Single replacements in a minibinder against diadenosine hexaphosphate hydrolase

The target is diadenosine hexaphosphate hydrolase from Alphaproteobacteria.

Target sequence: MPEQSKTTMNQLFPQTAPGAVDADAVLPRRQVAALCWRKHKGRKEVLLITSRDTGRWVVPKGWPIEGLTAAQSALQEAWEEAGVRADADKARFIGRFVYHKGLRDGRTLPVEAELYKVRLRDDEMRDRFPEARERRRLWVTPRKAAKLVDEPELQDILRRF

Starting binder sequence: MTEVEKIVERVIRKNLPDLDMSLYRIVLVIRGDRIYALFFRPDGSVHLVAVIRKSDEQLISAYTPIIER

Structure prediction before any mutation:
């Protein structure tokens, strides 16, 4: 009898996990993110902001907000972090990226962000917004943005944008 | 073996060649273009979670989860 069947890829959706482990407790935590873009002098530009923790270039992102859709949550983060006032009904899912978020105790938390693109009109940016003193904002082409962000999947999305 | 299981095997053998898959019970969670492969030890603890993008069979992330009681 062949022995090649001893390793099994069990169950696409497990009924129970051994040792009472909740699959959701081990999967990446879910966030939402916004890829705000505009047409400027005939070119696409995307909006990056500085991370408060590291100063690296990122997109606006954060935890989903109870009572809001994923797109609404992404736009709320874009307001708080970048001063974007855009219509969530125009936001469209464009992809996902994983990153590892540092915790205060030195551990890292795997996070998966759902990214929503939204085109901005000229009047959809404000200079006064909740985190204006903590964040810098940068409009750049998608290809330059791909060189500035750290996450490989986000780089891939930007290169194809 | 299903198509998803074949993808997982190819990705793991390519990217994590030292991982002996036969030592684990492998549970798959599929969400759209994502496959999450959970590798359980015999004692029920999770050794590894692999996040795989199905469309291009890329290993996106691999980590050992920390679960506190």

All structures and binding outcomes described here are computed predictions, not measurements.

Trial 1. Y63->W replaces a tyrosine in the binder's fourth strand that hydrogen bonds to the backbone of target V26 and rests against target P28, H100 and P110. Predicted affinity decreases sharply, and the starting design is retained. The variant cannot be placed reliably on the target. Tryptophan is bulkier and lacks the hydroxyl, so it probably cannot reproduce the tyrosine's hydrogen bond.

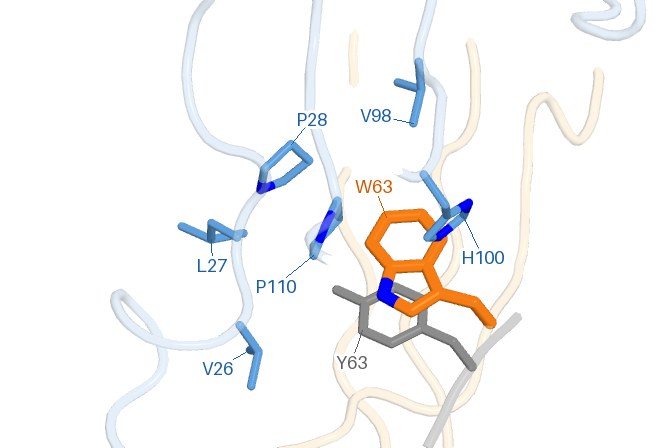
Y63->W, with the old side chain in gray, the new one in orange, and target residues including V26, P28, H100 and P110 in blue. Throughout, dashed lines are the polar contacts of just the one model drawn; some don't hold up in repeat predictions, and the text doesn't count them.

Trial 2. In the binder's third strand, R53->H replaces an arginine that forms salt bridges with target E153 and D156. Predicted binding is reduced, so R53 stays. No dependable model of the complex emerges. Histidine, shorter and mostly neutral, is likely a poor partner for these two carboxylates.

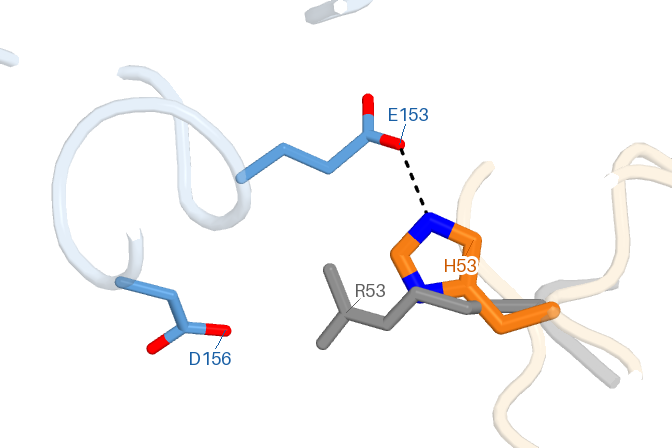
R53->H beside target E153 and D156.

Trial 3. E9->K reverses a charge in the binder's first helix, where the glutamate has no stable contact with the target. Predicted binding is essentially unchanged, and the replacement is not kept. The lysine also finds no lasting partner, suggesting that charge here matters little to the interface.

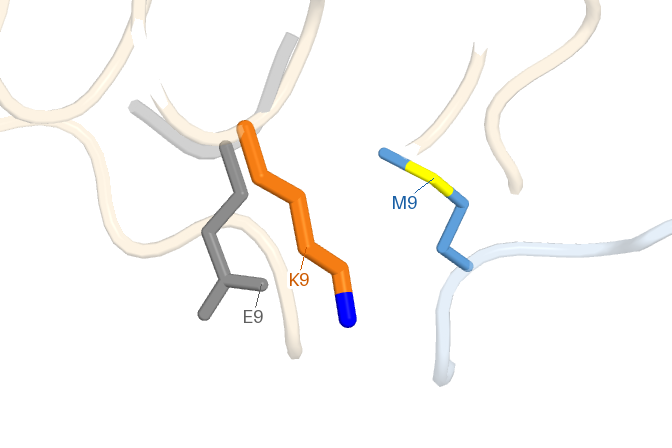
E9->K, shown with target M9.

Trial 4. I26->D replaces an isoleucine in the binder's first strand that only grazes target N10. The replacement is predicted to diminish binding greatly and is discarded. The variant's position on the target is uncertain, and so faint a contact hardly explains the loss. Aspartate is charged and a poor strand former, so it may destabilize this strand or its fit against the target.

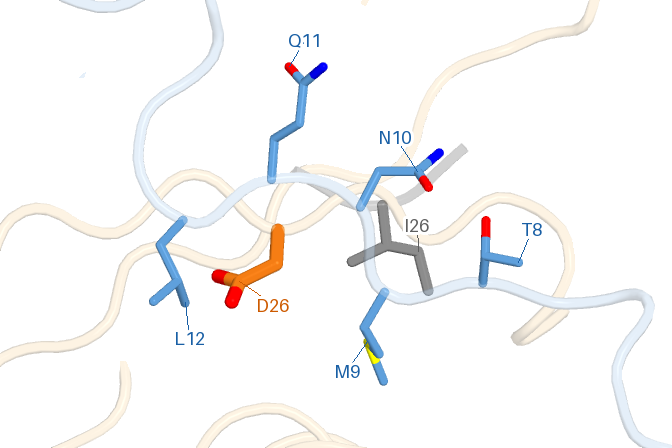
I26->D, laid onto the earlier design's pose, with target T8, M9, N10, Q11 and L12.

Trial 5. Q58->R replaces a glutamine in the binder's fourth strand that makes no consistent target contact. Predicted affinity increases, and this variant becomes the best design so far. The arginine forms a salt bridge with target D156. Its length and positive charge probably let it reach an acidic helix that glutamine does not engage.

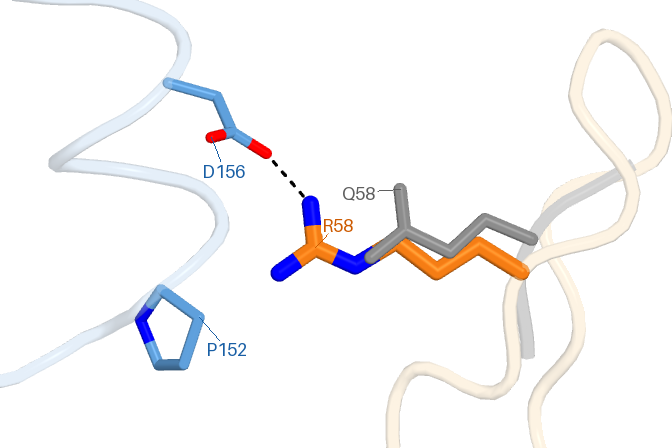
Q58->R with target P152 and D156.

Trial 6. V51->H alters a valine in the binder's third strand that lightly brushes target P28 and E112. Predicted binding is strongly reduced, and valine is retained. No reliable bound arrangement is obtained. One possible reason is that the space beside target P28 accommodates a small nonpolar group but not a larger, polar ring.

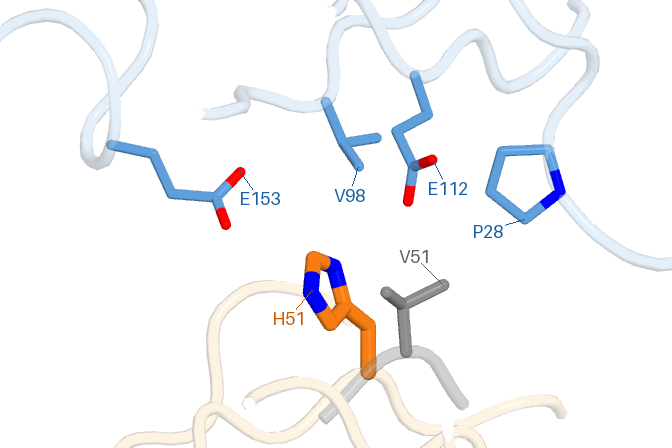
V51->H among target P28, V98, E112 and E153.

Trial 7. F40->Y adds a hydroxyl to a ring in the binder's second strand that lies against target P18 and V21. The replacement is expected to enhance affinity and is carried forward with R58. The tyrosine contacts target A20 and hydrogen bonds to the backbone of target V21. Elsewhere, binder G44 gains a main-chain hydrogen bond with target V21, and binder R25 now touches and hydrogen bonds to target T16. Binder E5 loses contact with target F13, and binder R31 loses its salt bridge to target D24. The hydroxyl plausibly helps secure the target loop around V21, outweighing those losses.

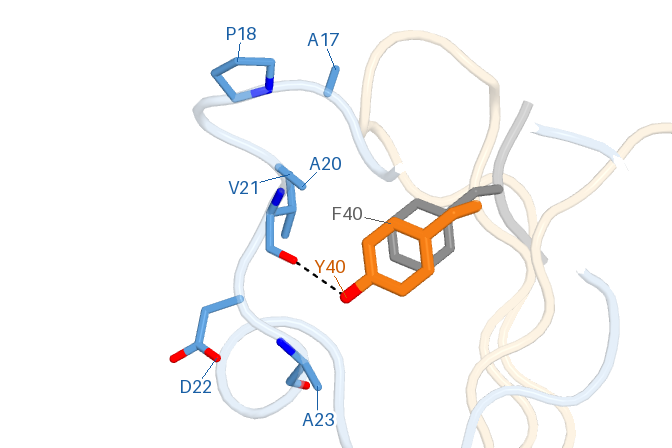
F40->Y beside target P18, A20, V21 and A23.

Trial 8. E9->G removes the side chain of the binder's helical glutamate, which still has no steady target partner. Predicted affinity stays about level, and E9 remains. Glycine likewise makes no persistent contact, although binder R31 now meets target Q4. Together with the lysine variant, this suggests that the interface depends little on this side chain.

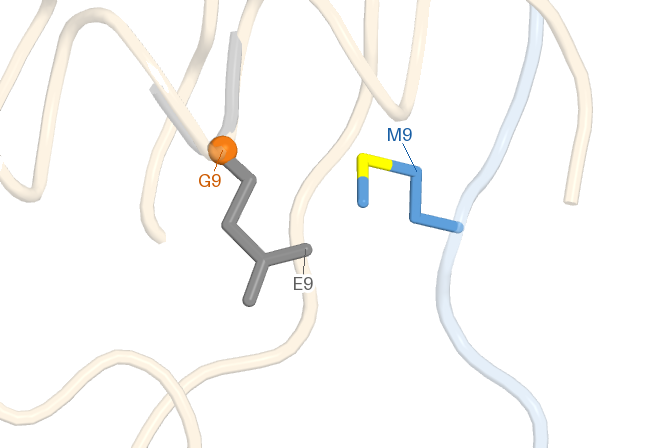
E9->G, shown with target M9.

Trial 9. In the binder's first strand, R25->K replaces an arginine that touches target T8 and T16 and hydrogen bonds to the latter. There is no appreciable change in predicted binding, and arginine is kept. Lysine preserves the contact with target T8 but neither interaction with T16, so those appear dispensable.

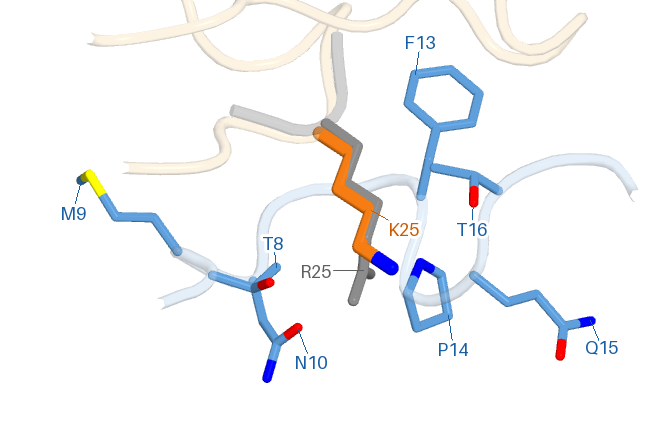
R25->K with target residues including T8, F13 and T16.

Trial 10. R58->H replaces the binder arginine introduced in trial 5, which pairs with target D156. Predicted affinity decreases, so R58 is retained. Histidine makes no stable target contact, much like the original glutamine. This supports the inference that the position benefits from a long, positively charged side chain.

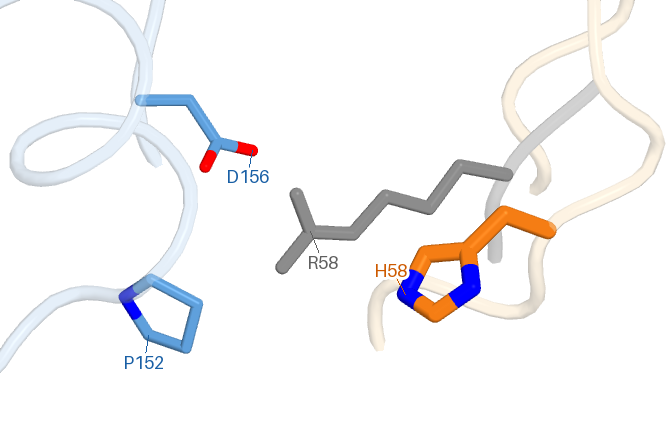
R58->H with target P152 and D156.

Trial 11. V8->F enlarges a residue of the binder's first helix that sits against target M9. Predicted binding is about the same, and the best design so far stands. Phenylalanine has no consistent target contact, while binder R31 regains its salt bridge with target D24. Either the valine contact contributes little or the two changes offset each other.

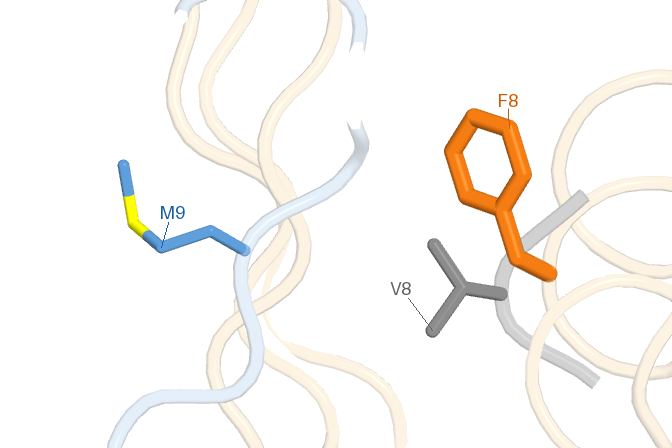
V8->F, shown with target M9.

Trial 12. V29->T replaces a valine in the binder's first strand that lies against target Q4 and K6. The replacement is expected to reduce affinity and is dropped. Threonine makes only a glancing contact with target T7. Because the two side chains are similar in shape, the likely cause is the exchange of a methyl for a hydroxyl where nonpolar packing is preferred.

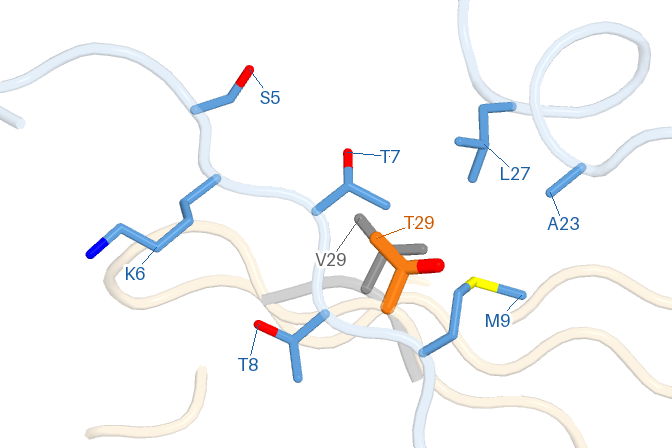
V29->T with target residues including K6, T7 and L27.

Trial 13. Y63->W is tested again, now in a binder carrying Y40 and R58. Here Y63 hydrogen bonds to the backbone of target V26 and touches target P28 and P110. Predicted binding is reduced, and tyrosine stays. Tryptophan rests against target P28, H100 and P110 but makes no hydrogen bond to V26. Binder R53 loses its salt bridge to target E153, and binder I60 loses contact with target V98. Binder V29, R31 and R34 gain packing against target L27, Q4 and E112, respectively. These gains apparently cannot make up for the lost hydrogen bond and neighboring contacts.

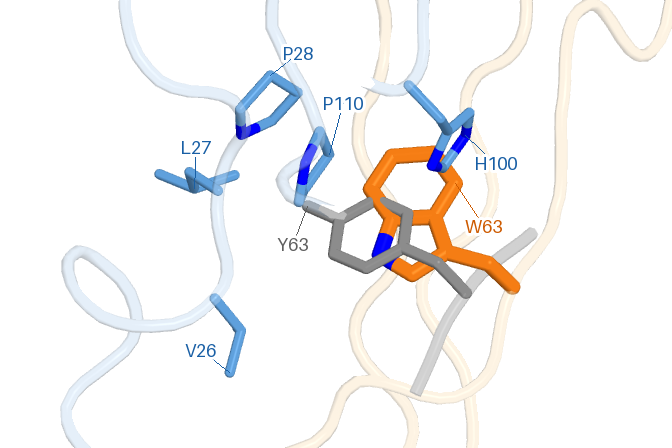
Y63->W beside target V26, L27, P28, H100 and P110.

Trial 14. R25->Q removes the charge from the binder's first-strand arginine, which contacts target T8 and T16 and hydrogen bonds to T16. Predicted affinity is effectively unchanged, and the replacement is not adopted. Glutamine touches target T8 and F13 and hydrogen bonds to the F13 backbone, while binder R31 gains contact with target Q4. As with lysine, the position seems to accept different long polar side chains, and a charge appears unnecessary.

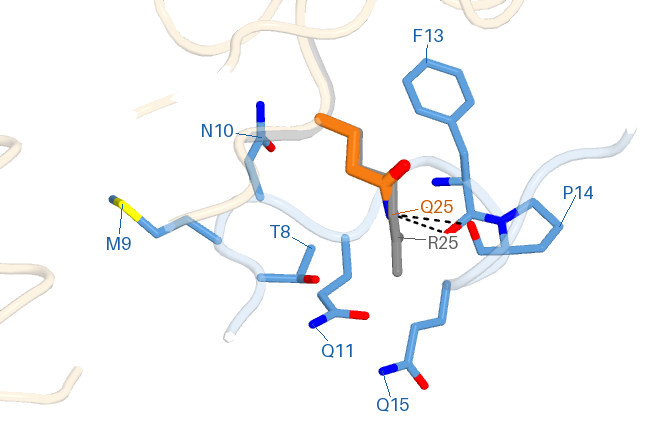
R25->Q with target residues including T8, F13 and P14.

Trial 15. L38->V shortens a side chain in the binder's second strand that contacts target A23 and V26. The replacement is predicted to boost binding and joins Y40 and R58 in the best design so far. Valine keeps both contacts. Binder V29, R31 and Y40 gain packing against target L27, Q4 and V21, respectively, while binder R25 loses its packing against target T16. The smaller residue, which favors strands, may let the surrounding surfaces settle closer together.

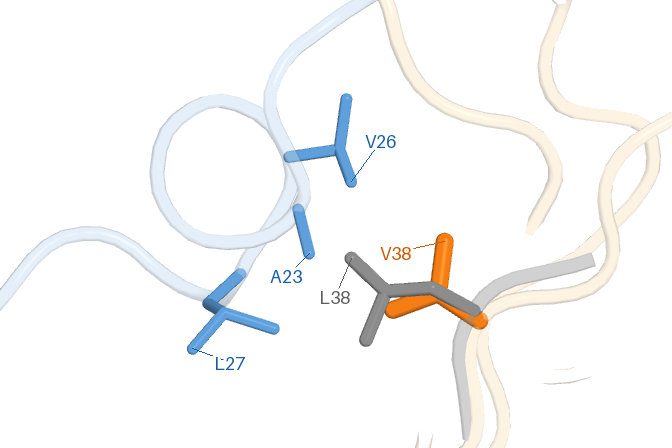
L38->V beside target A23, V26 and L27.

Trial 16. Y36->K replaces a tyrosine in the binder's second strand that lies against target L27, P28 and E112 and hydrogen bonds to E112. Predicted affinity decreases steeply, and Y36 is kept. The binder is modelled in a different pose, with the lysine forming salt bridges to target E77 and E80. The original arrangement probably relies on the ring's broad packing surface and its hydroxyl, which a flexible, charged chain does not supply.

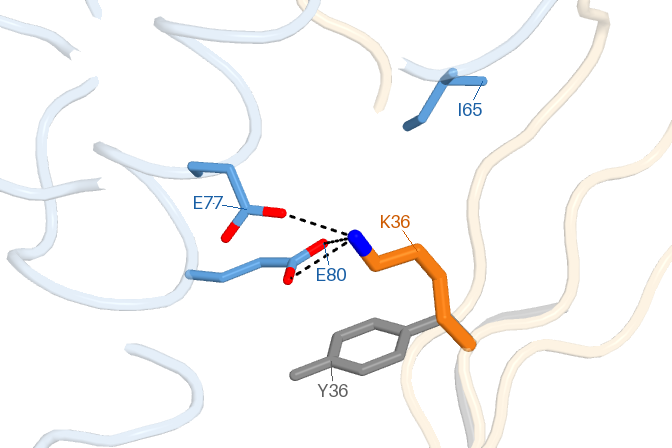
Y36->K, with the old binder laid onto the new pose, beside target I65, E77 and E80.

The best design overall is that of trial 15, which carries L38->V, F40->Y and Q58->R. Its predicted binding is greatly improved over the starting design, and its interface is modelled with confidence.

Final binder sequence: MTEVEKIVERVIRKNLPDLDMSLYRIVLVIRGDRIYAVFYRPDGSVHLVAVIRKSDERLISAYTPIIER

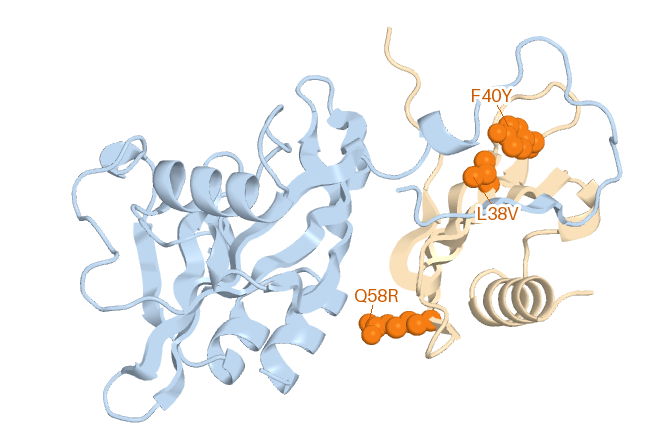
The whole final complex, with the target in pale blue, the binder in pale orange, and side chains that differ from the start as orange spheres.

Against this target, the predictions favor a binder whose first strand pairs with the target's N-terminal strand, through main-chain hydrogen bonds from binder I26, L28 and I30 to target M9, T7 and S5. Nonpolar, beta-branched residues are preferred at binder positions 26 and 29. Valine also suits binder positions 38 and 51, which face target A23, V26 and P28. Tyrosines at binder positions 36, 40 and 63 combine ring packing with hydrogen bonds, to target E112, the V21 and A23 backbone, and the V26 backbone, respectively. Arginines are favored at binder positions 53 and 58, opposite the acidic target helix bearing E153 and D156. Binder R34, which is not varied, adds salt bridges to target E112 and E153.

Binder positions 8, 9 and 25 tolerate the replacements tried, without predicted gain. The predictions disfavor aspartate at 26, threonine at 29 and histidine at 51, all of which put polarity into nonpolar strand positions. They also disfavor histidine in place of R53 or R58, lysine in place of Y36, and tryptophan in place of Y63.